Designing a minibinder for a PqqD family protein from Porphyromonas

Target sequence: MRVKDNLSLRKIADEYIMIADVGDHLDYTKAIGLNETAVYLIESVQGKEFDAELWAKLLTERYEVSYEEALADVAKLIDKLREVGILE

Starting binder: QYYLIEVEGPTPYDGSGSEGIQRRFLKHIKKEYEKAKKDPKSEFGYYIREAVKNPNMDIEEFLKRLLKANITDDQIIFLIIALIILKRLQ

Predicted structure:
């Protein structure tokens, strides 16, 4: 799976906001708020193919979490990212 | 339709769960509103006041006005999110 490359990640008022960038303008119809953990994972795979195991491993490297708990948490995050149309 | 959708990574890694993006952003809206009251010449401050005074205004018409204003893209994003949040609180 991949993160779509037509997305702009911005920090607005100390909040991470992702918005679609369609050519010369932004699509203001949907603003997607991300926490620091989601931003860490998304930035780790900019421009490349990834899977849930990669993200789970990255969580265990940065946070005090087991691989098994990280993998379950990643599965939930991936489901949400698919629902909002971030993943291709 | 215009949406603010929160997508959270795993907890408790990020301190989320006690206060969502809407509540945090509302604090920023209040801060900018107080600044706007002290600087009546600020164009961004003008639109902050407009959003606070009429949170039920049409978002698409608001965006059309913001796109013609002398403000940054990030300020436009802030104002659209602000109106979404303020409208939800009605």
């Amino acid at each position: 799976m991949r993160v779509k490359d037509n997305l702009s990640l911005r920090k607005i008022a100390d909040e991470y906001i992702m918005i679609a960038d369609v050519g010369d303008h932004l699509d203001y119809t949907k603003a997607i708020g991300l926490n620091e953990t989601a931003v860490y994972l998304i930035e780790s795979v900019q421009g490349k193919e990834f899977d849930a195991e990669l993200w789970a491993k990255l969580l265990t490297e940065r946070y005090e979490v087991s691989y098994e708990e990280a993998l379950a948490d990643v599965a939930k995050l991936i489901d949400k990212l698919r629902e909002v149309g971030i993943l291709e | 339709q215009y949406y603010l959708i929160e997508v959270e990574g795993p907890t408790p890694y990020d301190g989320s769960g006690s206060e969502g993006i809407q509540r945090r952003f509302l604090k920023h809206i209040k801060k900018e509103y107080e600044k706007a009251k002290k600087d009546p010449k600020s164009e961004f401050g003008y639109y902050i006041r407009e959003a606070v005074k009429n949170p039920n205004m049409d978002i698409e018409e608001f965006l059309k006005r913001l796109l013609k204003a002398n403000i940054t893209d990030d300020q436009i994003i802030f104002l659209i999110i602000a109106l979404i949040i303020l409208k939800r609180l009605q």

Nothing here was tested in a lab: the structures and all effects on binding are a model's predictions.

1. What follows from mutating the binder's glutamate 8 to leucine and isoleucine 77 to methionine? The candidate ranks lower than the starting design, the first incumbent. Leu8 gains backbone hydrogen bonds to target Gly33 and Asn35, but Met77 gives up Ile77's packing against target Arg10 and Leu26, which may outweigh that gain.

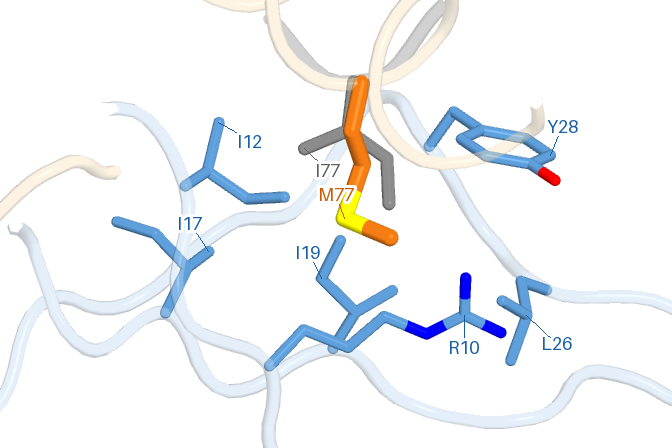
Isoleucine 77 (old side chain, gray) to methionine (new, orange), with target residues including Arg10, Leu26 and Tyr28 in blue. Only one of the repeated predictions is pictured each time, with dashes for its possible hydrogen bonds; a bond that most other predictions lack is treated as absent in the text.

2. How do glutamate 6 to lysine, tyrosine 13 to phenylalanine, isoleucine 21 to aspartate and leucine 67 to tryptophan fare together? The modelled interface deteriorates sharply. The binder shifts, and its Ile5 loses backbone pairing with target Ala31 and Gly33. Phe13 leaves target Tyr63, Val65 and Asp73, while Asp21 drops the packing on Glu15 and Gly33.

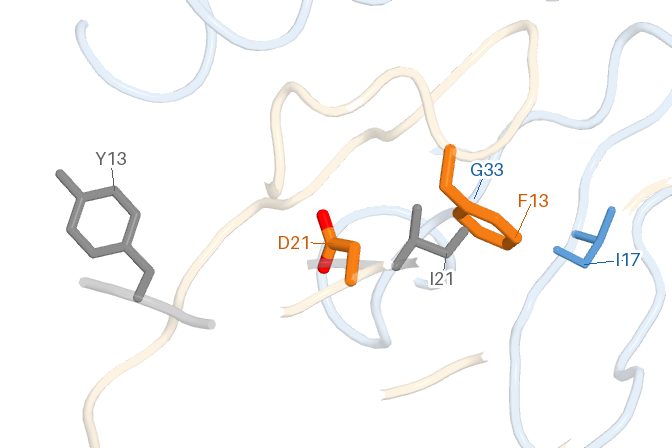
Tyrosine 13 to phenylalanine and isoleucine 21 to aspartate with target Ile17 and Gly33, the old binder overlaid on the new pose.

3. What about glutamate 6 to valine, glutamate 8 to aspartate, leucine 63 to phenylalanine and isoleucine 77 to arginine? These are expected to hurt. Arg77 hydrogen-bonds to the target's Asp27 backbone, but loses Leu26 and brings positive charge near target Arg10, a plausible source of repulsion.

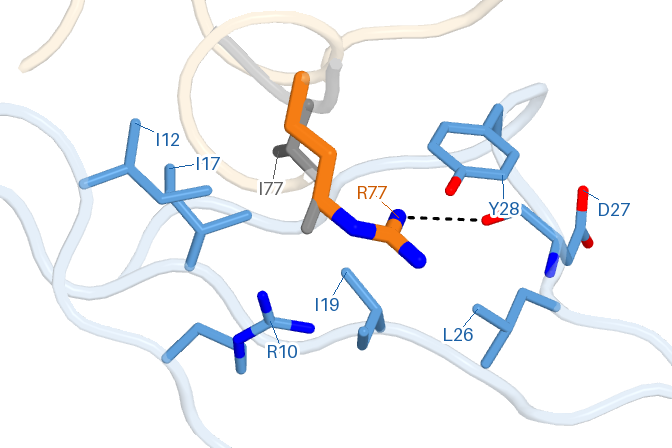
Isoleucine 77 to arginine, with target Arg10, Leu26 and Asp27.

4. How does arginine 24 to phenylalanine, with phenylalanine 25 to aspartate, compare? Predicted binding is weaker. Phe24 adds packing on target Ile12 and Ala13, but the salt bridge to target Glu15 disappears, and Asp25 makes no lasting contact.

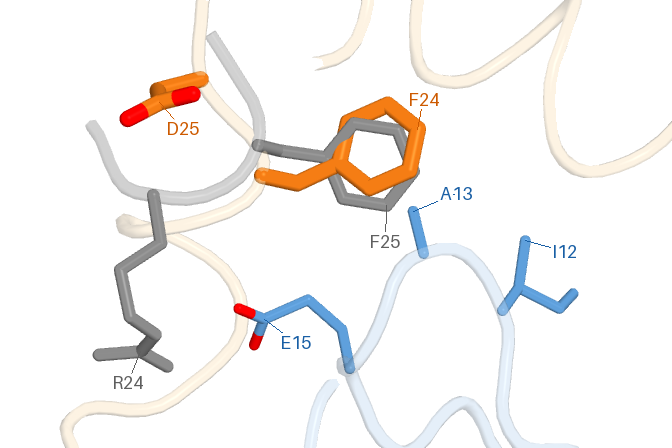
Arginine 24 to phenylalanine and phenylalanine 25 to aspartate, with target Ile12, Ala13 and Glu15.

5. And arginine 24 to tyrosine with phenylalanine 25 to glutamate? This pair ranks much lower than the incumbent. Tyr24 hydrogen-bonds to the target's Asp14 backbone, yet the salt bridge and Phe25's packing are again lost. Trading a positive charge for a negative one probably suits target Asp14 and Glu15 poorly.

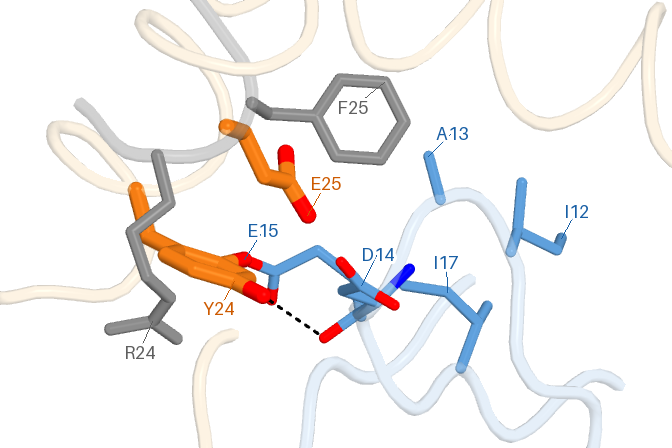
Arginine 24 to tyrosine and phenylalanine 25 to glutamate, with target Asp14 and Glu15.

6. What happens with glutamine 1 to glycine, tyrosine 3 to phenylalanine, valine 7 to asparagine and tyrosine 13 to isoleucine? The candidate is less likely to bind, by the model. Polar Asn7 withdraws from the hydrophobic patch of target Ile32, Leu34 and Leu81, and Ile13 finds no stable partner. The binder moves, and its first strand loses backbone bonds to the target.

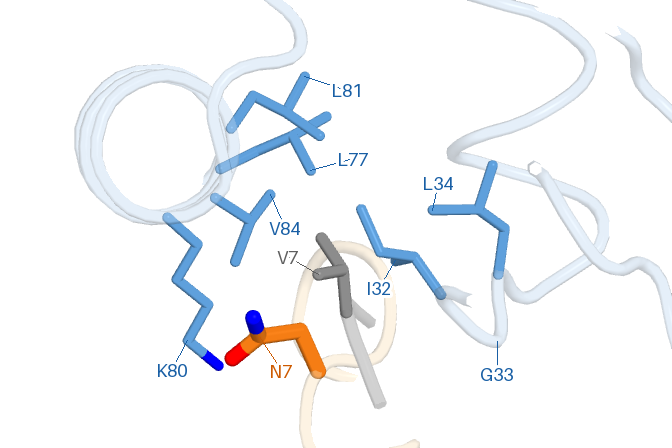
Valine 7 to asparagine, with target Ile32, Leu34, Leu81 and Val84.

7. What is the effect of isoleucine 5 to tyrosine and isoleucine 21 to phenylalanine? The modelled interface improves, and this becomes the incumbent. Tyr5 keeps its backbone bonds and extends its packing from target Val84 to Lys30 and Ile32, while Phe21 adds target Ile17. The larger rings seem to cover more nonpolar surface, though neither is tried alone.

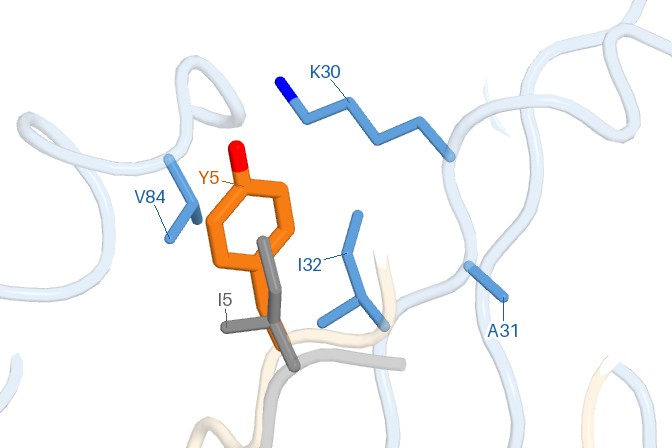
Isoleucine 5 to tyrosine, with target Lys30, Ile32 and Val84.

8. Where do valine 7 to isoleucine and aspartate 73 to glutamate leave the design? It ranks about level, so the incumbent stays. Ile7 reproduces valine's contacts. Glu73 gains a salt bridge to target Arg10, perhaps offset by lost packing at the binder's Tyr13 and Leu67.

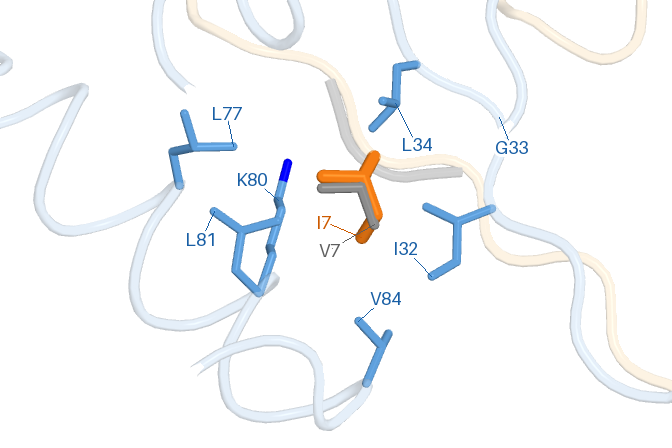
Valine 7 to isoleucine, with target Ile32, Leu34, Leu81 and Val84.

9. What comes of glutamine 1 to phenylalanine, proline 10 to alanine, arginine 24 to lysine and leucine 63 to valine? The model expects weaker binding. Lys24 preserves the salt bridge, but Ala10 loses proline's packing and backbone bond to target Thr37, and Val63 falls short of target Tyr28. A less rigid loop may contribute.

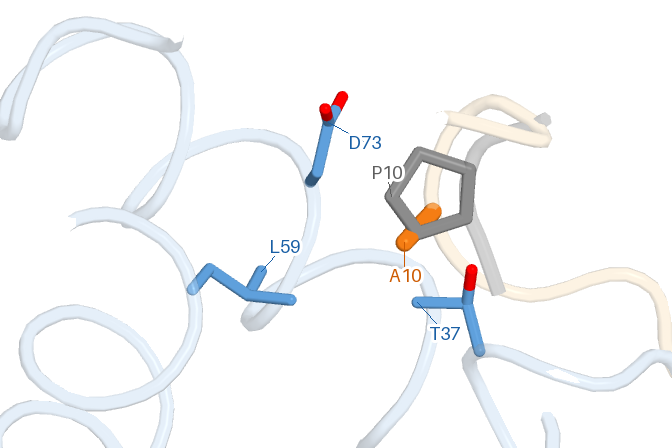
Proline 10 to alanine, with target Thr37, Leu59 and Asp73.

10. How do tyrosine 2 to phenylalanine, tyrosine 3 to glutamate, glycine 9 to methionine and aspartate 14 to glutamate perform? The candidate is predicted to bind more tightly and takes over as incumbent. Phe2 and Glu3 keep the old contacts. Met9 adds a side chain against target Thr37, Ala38, Leu41, Asp73 and Leu77. Glu14, unlike the shorter aspartate, hydrogen-bonds to target Thr37, despite the like charge of Glu36 nearby. These two are the likeliest contributors.

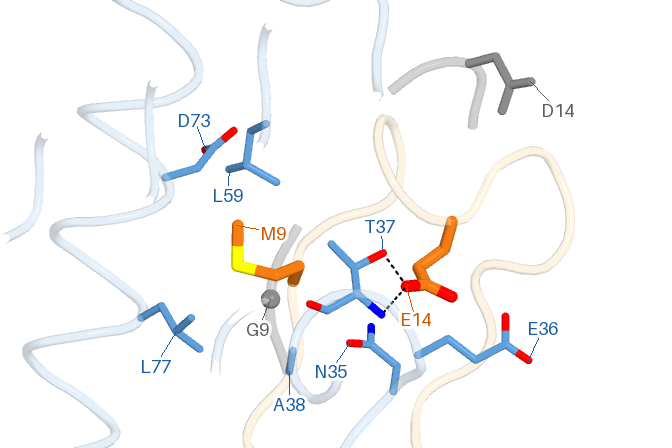
Glycine 9 to methionine and aspartate 14 to glutamate, with target Glu36, Thr37, Ala38 and Leu77.

11. What results from phenylalanine 2 to isoleucine, tyrosine 13 to phenylalanine, phenylalanine 25 to tyrosine and phenylalanine 78 to methionine? They rank below the new incumbent. Ile2 loses target Tyr28. Phe13 cannot hydrogen-bond to target Asp73 and retains only Tyr63, suggesting that the hydroxyl holds the ring in place.

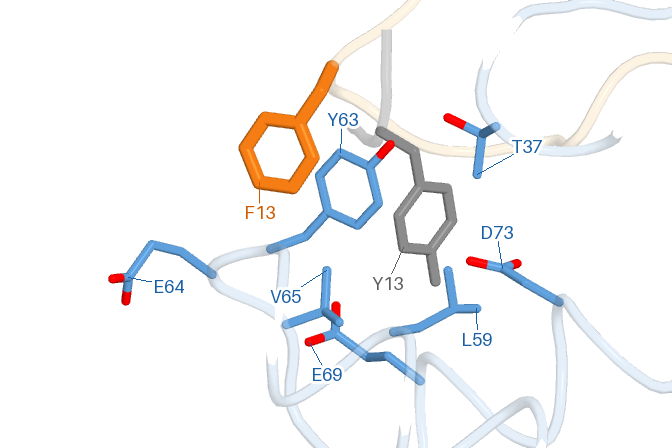
Tyrosine 13 to phenylalanine, with target Thr37, Tyr63 and Asp73.

12. What about tyrosine 13 to asparagine, phenylalanine 21 to asparagine, leucine 63 to glutamate and isoleucine 77 to tyrosine? The model makes binding far less likely. Asn13 only grazes target Tyr63, Asn21 hydrogen-bonds to target Glu15 but loses Ile17, and Glu63 scarcely meets target Tyr28. Tyr77 adds target Leu26, apparently too little to replace that packing.

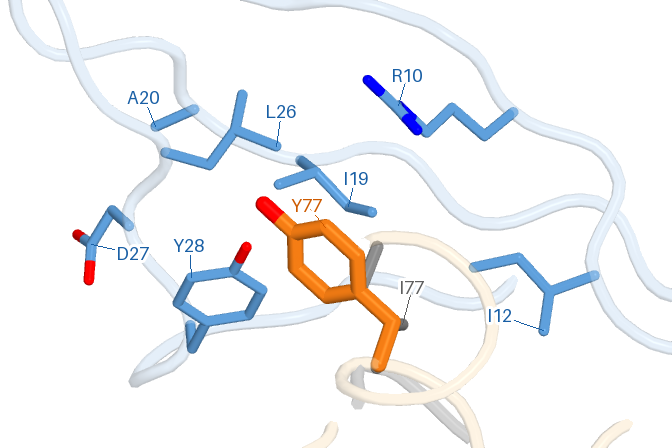
Isoleucine 77 to tyrosine, with target Ile12, Ile19, Leu26 and Tyr28.

13. How does the design respond to leucine 4 to tyrosine, valine 7 to leucine, glutamate 14 to leucine and isoleucine 81 to valine? Its modelled interface deteriorates. Leu7 remains well packed, but Leu14 forfeits the hydrogen bonds to target Thr37, and the smaller Val81 hardly reaches target Ile17 and Ala31. Either loss could be responsible.

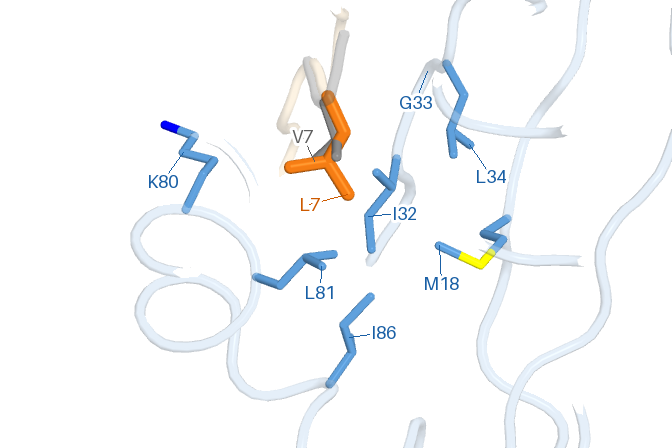
Valine 7 to leucine, with target Ile32, Leu34, Lys80 and Leu81.

14. What do methionine 9 to lysine, phenylalanine 25 to histidine, leucine 63 to phenylalanine and isoleucine 76 to valine do? They are expected to hurt considerably. Phe63 and Val76 still touch target Tyr28, but His25 loosens from target Glu15. Lys9 abandons methionine's site, probably because a charge is costly beside target Ala38, Leu41 and Leu77.

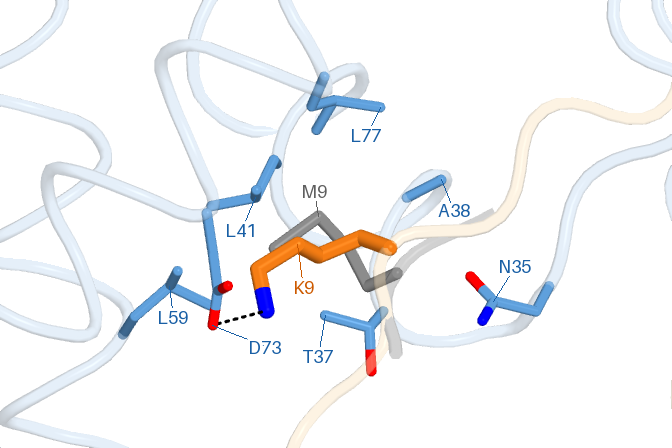
Methionine 9 to lysine, with target Ala38, Leu41 and Leu77.

15. Where do tyrosine 13 to serine, glutamate 14 to histidine, phenylalanine 25 to arginine and leucine 63 to tyrosine place the candidate? It ranks lower. Arg25 and Tyr63 keep their predecessors' partners, but Ser13 and His14 both disengage, and the lost hydrogen bonds to target Thr37 and Asp73 may explain the drop.

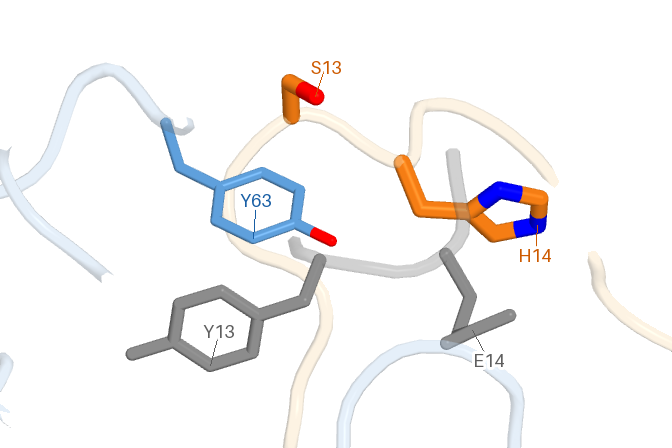
Tyrosine 13 to serine and glutamate 14 to histidine with target Tyr63, the old binder overlaid on the new pose.

16. What is the effect of tyrosine 5 to leucine and leucine 63 to valine? Predicted binding is essentially unchanged, and the incumbent stays. Leu5 loses target Ile32 but keeps Lys30, Val84 and the backbone bonds. Val63 leaves target Tyr28 as the binder's Ile80 picks it up. Neither original side chain appears essential.

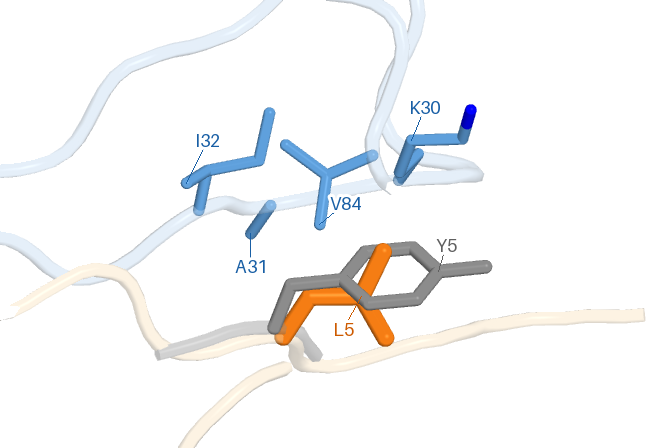
Tyrosine 5 to leucine, with target Lys30, Ile32 and Val84.

The best design is candidate 10, which also carries the mutations of candidate 7. It ranks far above the start and has a confidently predicted interface.

Final binder: QFELYEVEMPTPYEGSGSEGFQRRFLKHIKKEYEKAKKDPKSEFGYYIREAVKNPNMDIEEFLKRLLKANITDDQIIFLIIALIILKRLQ

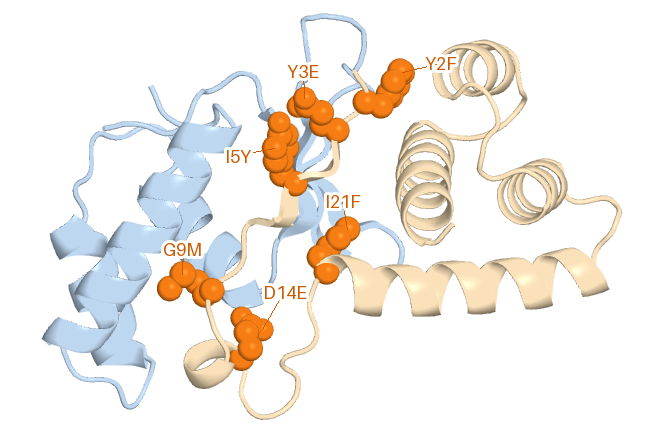
The final complex, with the target pale blue, the binder pale orange and side chains that differ from the start as orange spheres.

The predictions favor a binder strand whose backbone, at positions 3, 5 and 7, pairs with target Thr29, Ala31 and Gly33. Position 5 accepts tyrosine or leucine, and position 7 valine or isoleucine. In the following loop they favor Met9 against target Ala38, Leu41 and Leu77, a retained Pro10, Tyr13 bonded to target Asp73, and Glu14 reaching target Thr37.

On the binder's helices, they favor Phe21 and Phe25 for packing, a positive residue at 24 facing target Glu15, and Ile77 and Ile81 against the target's nonpolar strand residues. They disfavor polar or charged side chains at binder positions 7, 9, 21 and 77, acids at 25, and replacing Tyr13. Because the mutations always come in groups, each single-position preference is an inference.